A site that mixes oily and polar groups poses an awkward chemical problem. Covering its hydrophobic side chains releases water, but covering their charged and hydrogen-bonding neighbors strips away water that those groups would rather keep. The target here, a eukaryotic MIP18 family-like domain-containing protein, spreads such a mixture across helices and loops.

Target sequence: MTLQNENPTVYETSTSTRVPRAHEEDESMPDAFDAEEIFDLIRNINDPEHPLTLEQLNVTQLRLISVDDDQSSITVRFTPTIPHCSMATLIGLCIRVRLLRSLPPRFKVTVMVTEGTHNSEAAVNKQLNDKERVAAALENNALSSVVNQCLSSAVVV

The binder is a 75-residue helical miniprotein that lays its first helix along this surface.

Starting sequence: GEEERRRIASDHLLAAAHNFLYANEFEEGLTARDFIAYFKRQYPGPLREAFMARARLTPDELEREIARVWAEYTQ

Predicted complex (target, then binder):
């Protein structure tokens, strides 16, 4: 039972399953991003509460990622393990920072909680996409330290 | 271990402090007492007791940690 997130459900993960697309191997073609590539960037982020990755906790899932490369637009939804998780904003910050550090600056990144999965969904979503407040929050040494620790993923086996 | 449980609890309180400030638009004059009231609304009785049990915190230790995290975040 996962009441109060003390013993979260752990999901099976796949080993690295992304198959390089033909255009990724052709130096003459511009790279396009897809949902699998975005998932690979975020699946190994460590949960701030458990010694588990976001993929292992089913917080991130491939089906929750939407990429419109023509519009340079990426939307990532994530599912907190329980509806009252105060860590939801922190998890969302980790995803946002990982993507902004890893993607070309042309991409507009939106990070949102999965609909109906958090008690403060609207407030969390507004906070995560308020770029000036996100930047100010990450200047806080205590908060940025936790974010960077979560992003410090072990090398994938 | 016990140190990791305490660290996780402190990180929870840190996230809660950030959420509190954002929900109040970083209004001037917010106090540790205001944050404590906010935390109690987010973690009502049974959830707060579970939080303390998981973190191995007594009620007095929890209150001290809330105040410490508030000071750290707002400094």
């Amino acid at each position: 039972m996962t009441l109060q997130n003390e013993n979260p459900t752990v999901y099976e993960t796949s080993t690295s399953t992304r198959v390089p697309r033909a255009h990724e191997e052709d130096e003459s073609m511009p790279d396009a991003f897809d949902a699998e590539e975005i998932f690979d960037l975020i699946r190994n982020i460590n949960d701030p509460e458990h010694p588990l990755t976001l993929e292992q906790l089913n917080v991130t899932q491939l089906r929750l990622i939407s990429v419109d490369d023509d519009q340079s637009s990426i939307t990532v939804r994530f599912t907190p393990t329980i509806p009252h998780c105060s860590m939801a904003t922190l998890i969302g910050l980790c995803i946002r920072v990982r993507l902004l550090r890893s993607l070309p600056p042309r991409f507009k990144v939106t990070v949102m909680v999965t609909e109906g999965t958090h008690n403060s969904e609207a407030a969390v979503n507004k906070q995560l996409n308020d770029k000036e407040r996100v930047a100010a929050a990450l200047e806080n040494n205590a908060l940025s330290s936790v974010v960077n620790q979560c992003l410090s993923s072990a090398v994938v086996v | 271990g016990e140190e990791e449980r305490r660290r996780i609890a402190s990180d929870h309180l840190l996230a809660a402090a950030h959420n509190f400030l954002y929900a109040n638009e970083f209004e001037e004059g917010l106090t540790a007492r205001d944050f404590i009231a906010y935390f109690k609304r987010q973690y009502p009785g049974p959830l707060r007791e579970a939080f303390m049990a998981r973190a191995r915190l007594t009620p007095d230790e929890l209150e001290r940690e809330i105040a410490r995290v508030w000071a750290e975040y707002t400094q």

All structures and binding outcomes below come from computation, and none has been measured. Each variant is compared with the parent sequence, meaning the best design up to that point. Mutations always refer to the binder.

What happens when Y22D and F26G remove two aromatic rings? Binder Y22, on helix 1, rests against target Q127, D130 and R133 and hydrogen-bonds to D130. Binder F26, in the following loop, also leans on R133.

Result: Predicted binding is weaker, and the variant cannot be placed reliably on the target. Lost ring packing may be responsible, as may a new negative charge near target D130 or a floppier loop.

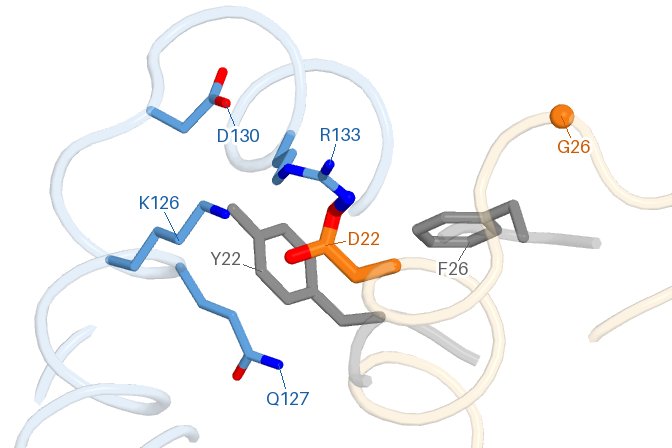
Y22D and F26G beside target K126, Q127, D130 and R133, with old side chains in gray, new ones in orange and target residues in blue. These views use one predicted model apiece and draw its polar contacts as dashes; the discussion ignores those that don't recur across predictions.

How does the binder fare with two added tyrosines, F26Y and A50Y? Its F26 lies against target R133, while A50, on helix 3, only grazes target Q4.

Result: The pair is computed to be unfavorable. With the bound arrangement uncertain, no new contacts explain why, though a tyrosine may need more room than the alanine leaves.

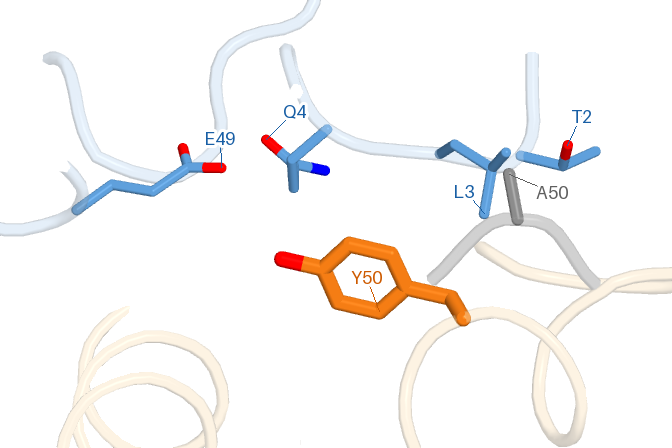
A50Y with target T2, L3, Q4 and E49.

What about I8R and N19T, both on helix 1? Binder I8 touches target E49, and binder N19 hydrogen-bonds to target T89 and the backbone of S86.

Result: The calculation strongly disfavors this variant and yields no dependable complex. Threonine is shorter than asparagine and may not reach the same partners, but the arginine could also be at fault.

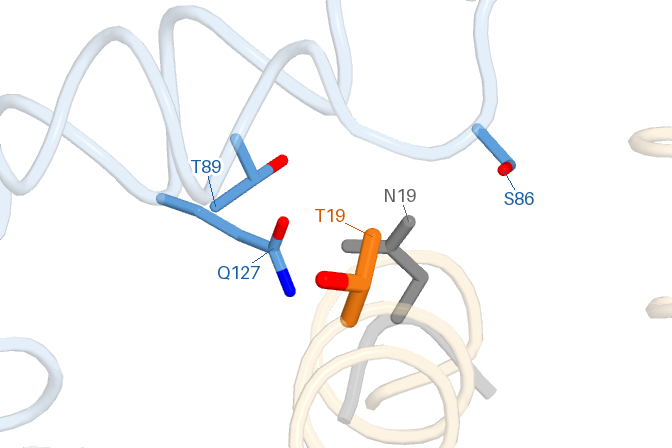
N19T near target S86, T89 and Q127.

What do two threonines, H18T and R54T, do to the interface? On helix 1, H18 hydrogen-bonds to target Q127 and contacts A137 and L143. On helix 3, R54 forms a salt bridge with target E49, touches E6 and hydrogen-bonds to the Q4 backbone.

Result: Predicted binding is much weaker, with no clear docking geometry. Small side chains probably cannot span either gap, although the two losses cannot be weighed separately.

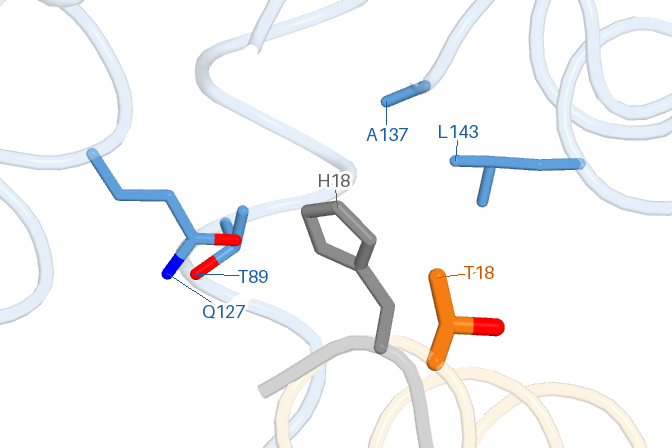
H18T, overlaid on the parent's pose, with target T89, Q127, A137 and L143.

How do Y22F and L47K play out? The first deletes the hydroxyl from the tyrosine that hydrogen-bonds to target D130. The second puts a charge on helix 3, where leucine meets target H84.

Result: Together they are predicted to diminish binding, and the binder's placement becomes uncertain. Lysine may be a poor substitute for leucine's nonpolar contact, so this pair says little about Y22F alone.

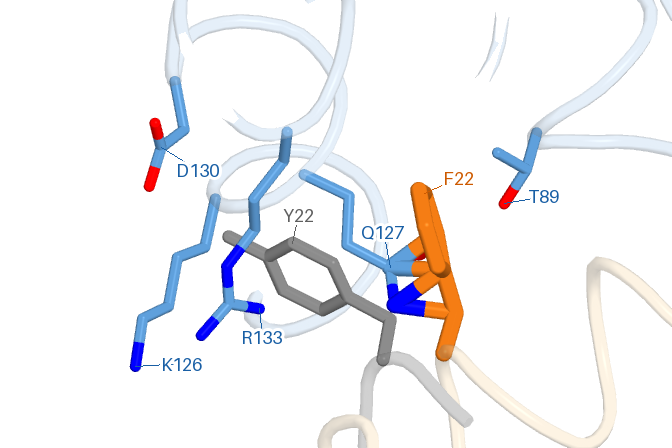
Y22F among target T89, K126, Q127, D130 and R133.

What if I8R is paired with H12V? Both original helix 1 residues touch target E49. Binder H12 also hydrogen-bonds to target E49 and S86 and sits against M87.

Result: The combination is computed to be highly unfavorable, leaving no trustworthy contacts to inspect. An arginine near a glutamate might seem attractive, but any such attraction apparently fails to cover the cost of these changes.

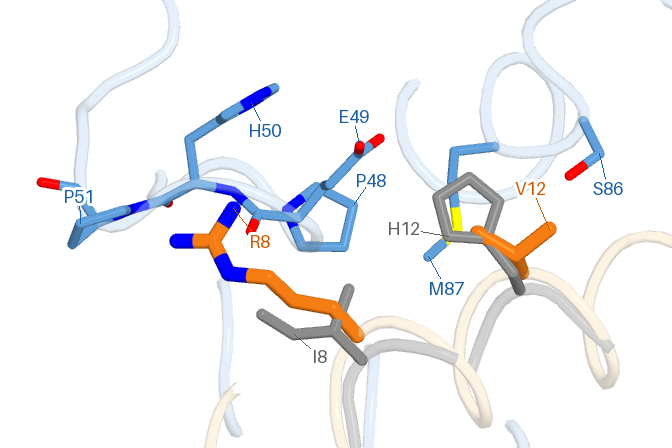
H12V and I8R, overlaid on the parent's pose, with target P48, E49, H50, P51, S86 and M87.

What does H12L do by itself? It places a branched hydrocarbon where the binder's histidine meets target E49, S86 and M87.

Result: This single mutation is predicted to diminish binding sharply, and no well-defined complex emerges. Position 12 evidently needs more than hydrophobicity, and leucine may fit poorly in a space suited to a flat ring.

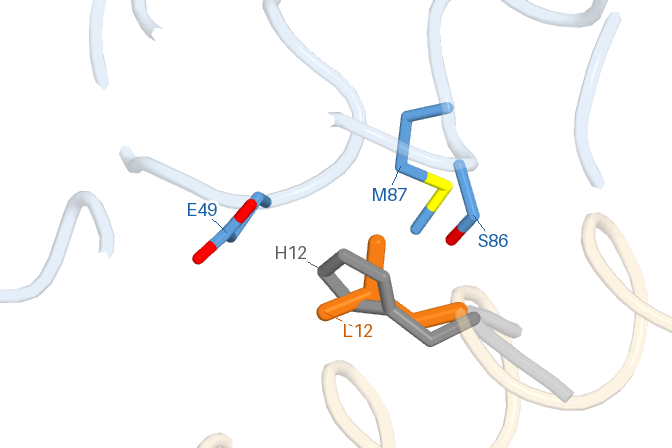
H12L, overlaid on the parent's pose, with target E49, S86 and M87.

How does the site respond to D11I? The binder's aspartate, on helix 1, lies against target V146.

Result: The mutation is favored by the calculation and joins the parent sequence. I11 keeps the V146 contact and adds target M87. Nearby, binder I8 and H12 gain contacts with target L3, and H12 with Q4. Valine and methionine offer a carboxylate no good partner, so isoleucine probably covers them without the cost of pulling a charge out of water.

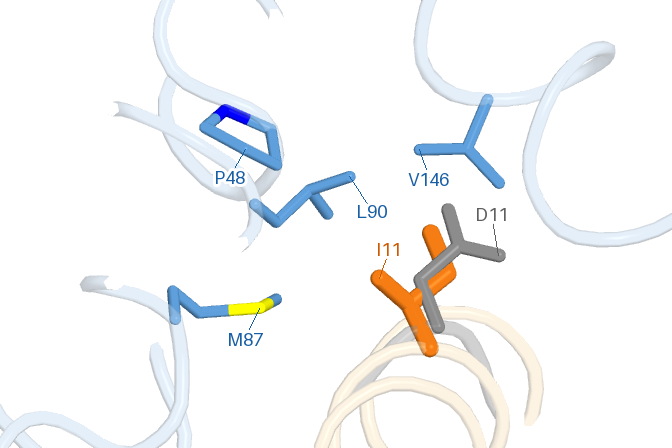
D11I with target P48, M87, L90 and V146.

What comes of N19Q with F51L? In the updated parent, N19 hydrogen-bonds to target T89 and Q127, and F51, on helix 3, touches target L3.

Result: Predicted binding is far weaker, and the binder's position is unresolved. Glutamine keeps the amide, but its extra carbon may spoil the hydrogen-bond geometry. The smaller residue at 51 may also cost some packing.

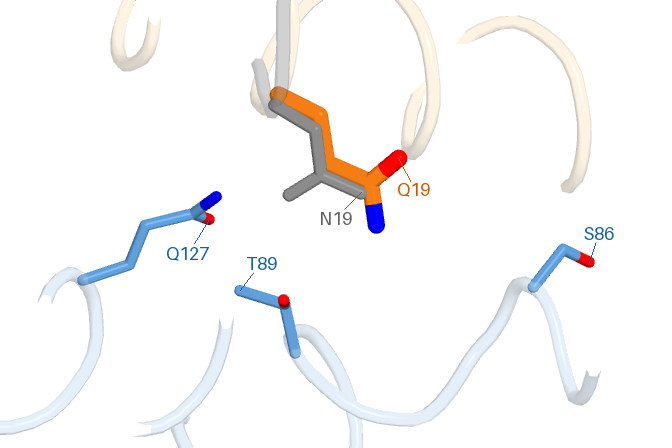
N19Q beside target S86, T89 and Q127.

What happens when H18Y accompanies Y22F? Binder H18 still hydrogen-bonds to target Q127 and touches A137 and L143. Binder Y22 lies along target K126, Q127, D130 and R133, hydrogen-bonding to D130 and the K126 backbone.

Result: The pair is predicted to boost binding, and both mutations are carried forward. Y18 contacts target T89 and L93 as well as Q127, A137 and L143, while F22 keeps its neighbors without the hydrogen bonds. Elsewhere, the backbone of binder E25 gains a hydrogen bond to target R133, and some contacts with target L3 and Q4 disappear. Broader packing at 18 plausibly outweighs the lost polar bonds, though neither mutation is tested alone.

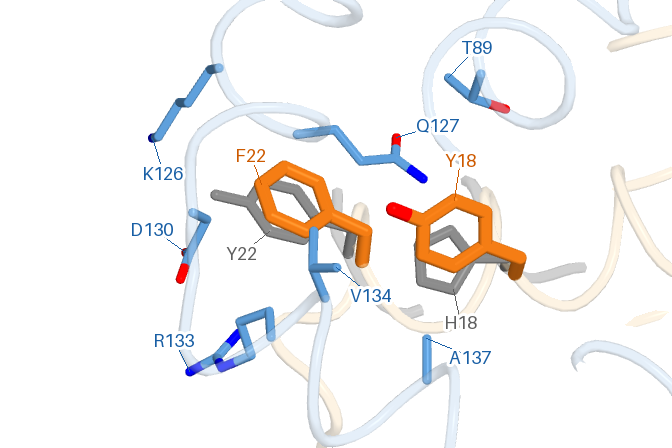
H18Y and Y22F with target T89, K126, Q127, D130, R133, V134 and A137.

What is the effect of L14Q and E72K? Binder L14, on helix 1, and E72, on helix 4, both rest on target A142.

Result: The variant is strongly disfavored by the calculation, which finds no convincing way to seat it. Alanine's methyl group probably suits leucine better than a polar amide, and the charge reversal at 72 may add a penalty.

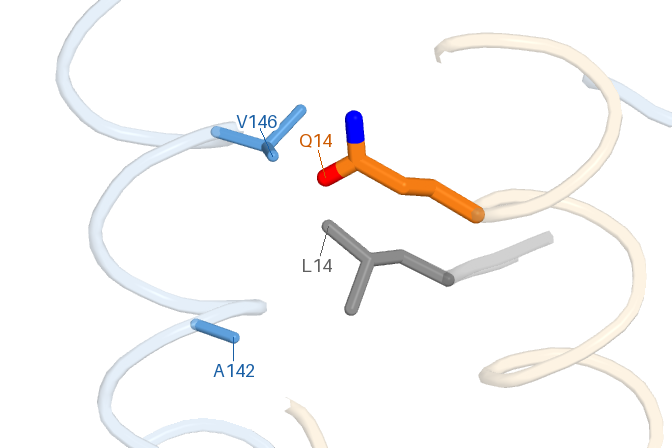
L14Q next to target A142 and V146.

How do two more hydrophobic residues, N19L and E72W, compare? The binder's N19 hydrogen-bonds to target T89 and Q127, and its E72 touches target A142.

Result: Predicted binding is much weaker, and the modelled complex is too uncertain to read. Leucine is close to asparagine in size but cannot make its side-chain hydrogen bonds. That is a likely cost, although the bulky tryptophan could contribute.

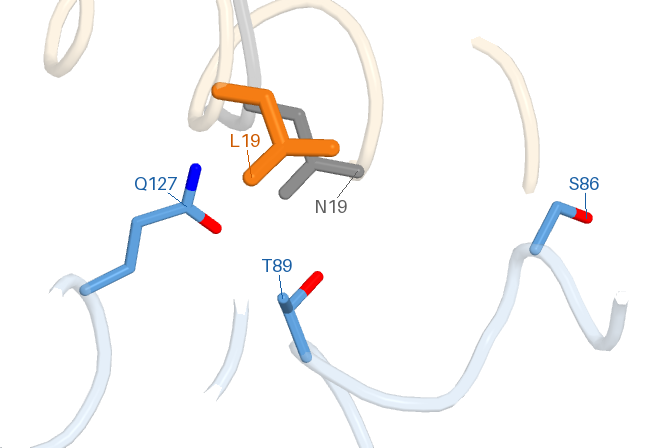
N19L with target S86, T89 and Q127.

What do R7I and F22H change? Binder R7, early in helix 1, only brushes target P48 and Q149, whereas F22 lies across target K126, Q127, D130 and R133.

Result: The pair is computed to be very unfavorable, and the binder shifts on the target. I7 makes no lasting contact, and H22 retains only Q127 and R133. Binder Y18 loses target L93 and Q127, and N19 loses its hydrogen bond to Q127. The smaller, more polar ring may brace this end of the helix less well, though R7I cannot be cleared.

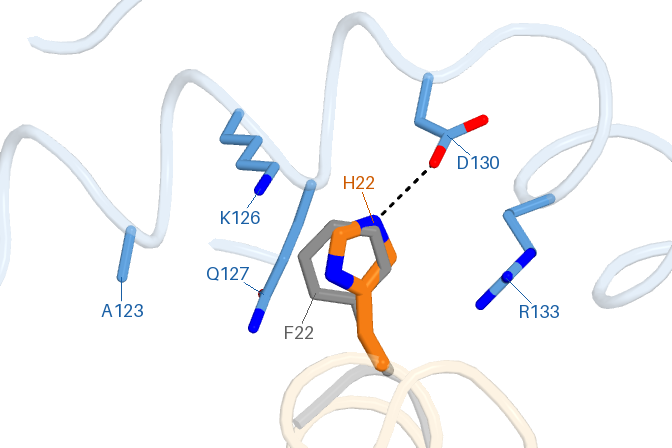
F22H among target A123, K126, Q127, D130 and R133.

What about exchanging one ring for another with H12F? In the current parent, H12 hydrogen-bonds to target E49 and S86 and touches Q4 and M87.

Result: Predicted binding is essentially unchanged, so the parent keeps histidine. F12 gives up the hydrogen bonds and nestles against target L3, C85, S86 and M87. Set beside H12L, this suggests that a flat aromatic shape matters here and that ring packing can stand in for the polar bonds.

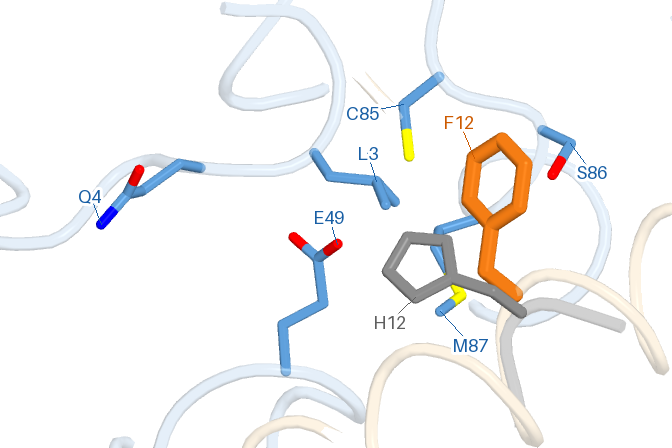
H12F with target L3, Q4, E49, C85, S86 and M87.

What does R48I do? This arginine on binder helix 3 has no consistent partner on the target.

Result: The mutation is computed to be about neutral and is not kept. Isoleucine finds no regular partner either, as expected for a position outside the interface.

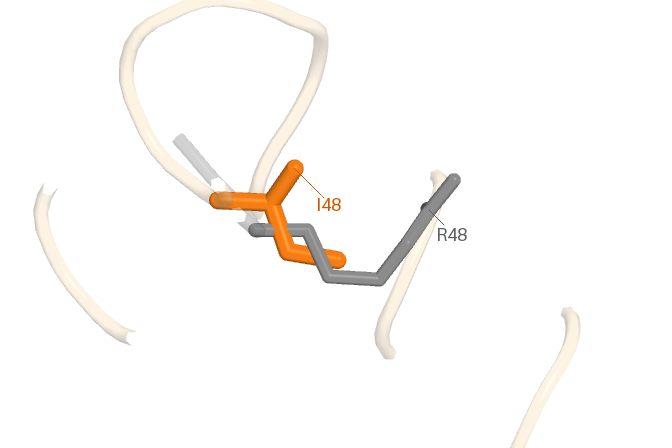
R48I, with no target residue near enough to draw.

How do Y18W and L21S fare together? Binder Y18 contacts target T89, L93, Q127, A137 and L143, while L21, a helical turn away, makes no persistent contact with the target.

Result: Predicted binding is much stronger, and both mutations enter the parent sequence. W18 meets the same target residues, and S21 just skims R133. Binder H12 and N19 gain hydrogen bonds with target S86. Meanwhile, binder F26 loses its contact with target R133, and E25 loses its backbone bond to R133 and nears the like-charged target D130. The larger indole probably fills the space around position 18 more completely, but a contribution from serine cannot be excluded.

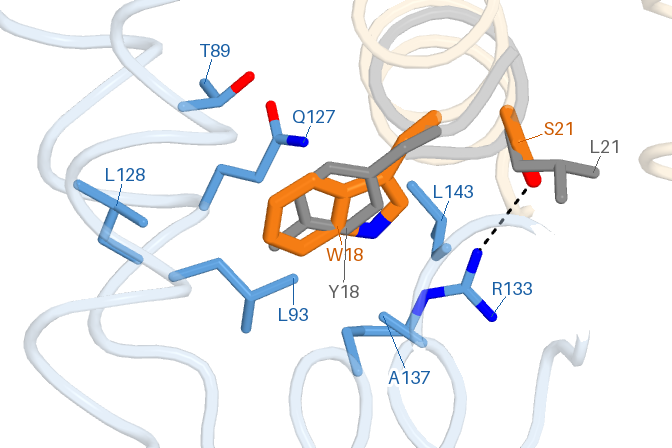
Y18W and L21S with target T89, L93, Q127, L128, R133, A137 and L143.

What follows from W18L and N19D? Binder W18 spans target T89, L93, Q127, A137 and L143, and N19 hydrogen-bonds to target T89, Q127 and the S86 backbone.

Result: The calculation heavily disfavors the pair. L18 reaches only T89 and L143, and D19 bonds only to T89. Binder F22 loses target K126 and D130, and the H12 backbone lets go of target S86. New contacts by binder F26 and L47 apparently do not compensate. Leucine probably underfills the space, while aspartate lacks the amide's hydrogen-bond donor.

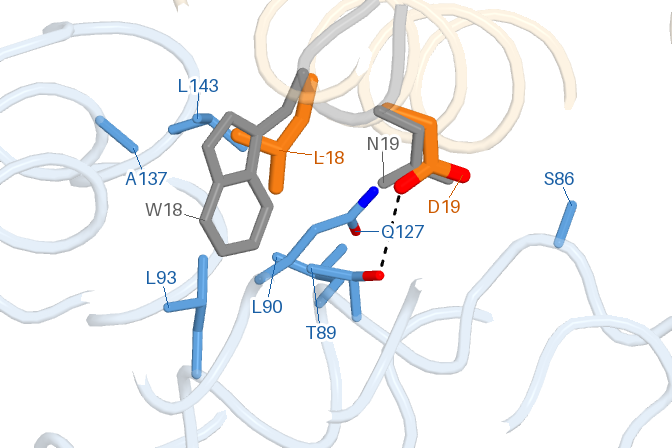
W18L and N19D with target S86, T89, L90, L93, Q127, A137 and L143.

The best design overall is the Y18W and L21S variant. It differs from the start by D11I, H18W, L21S and Y22F, and is predicted to bind far more strongly, with a confidently modelled interface.

Final sequence: GEEERRRIASIHLLAAAWNFSFANEFEEGLTARDFIAYFKRQYPGPLREAFMARARLTPDELEREIARVWAEYTQ

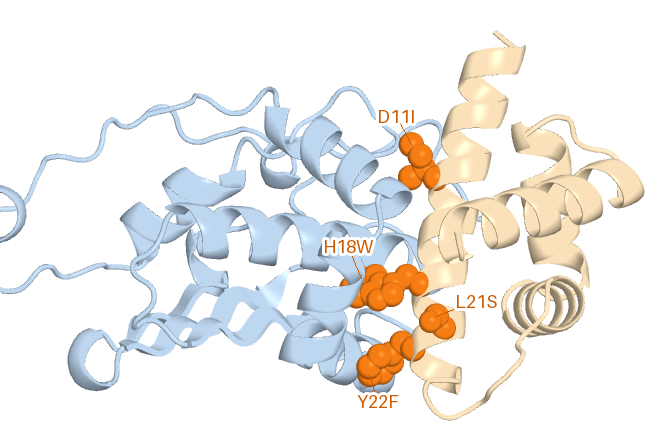
The whole final complex, with the target in pale blue, the binder in pale orange and side chains that differ from the start as orange spheres.

For this target, the predictions favor a first helix that combines broad nonpolar packing with a few well-placed polar groups. They favor a large aromatic at binder position 18, best of all tryptophan, against target T89, L93, Q127, A137 and L143. Position 11 prefers a hydrophobic side chain over target M87 and V146, the only gain traced to a single mutation. Position 12 accepts a flat ring, either histidine or phenylalanine.

Paired mutations give less direct support for asparagine at 19, bonding to target S86, T89 and Q127, for phenylalanine at 22 across target K126, Q127, D130 and R133, and for leucine at 14 against target A142 and L143. Around this core, the model sets binder Y43 by target S86, L47 on H84, R54 in salt bridges with E6 and E49, and E72 and Y73 by N140, A142 and L143.

The calculations argue against aliphatic residues at 12 and a negative charge at 11. Variants that shrink 18 or 22, make 14 polar, shorten R54 or replace N19, even with a close chemical relative, are also disfavored, although each of those changes comes with a second mutation that may share the blame.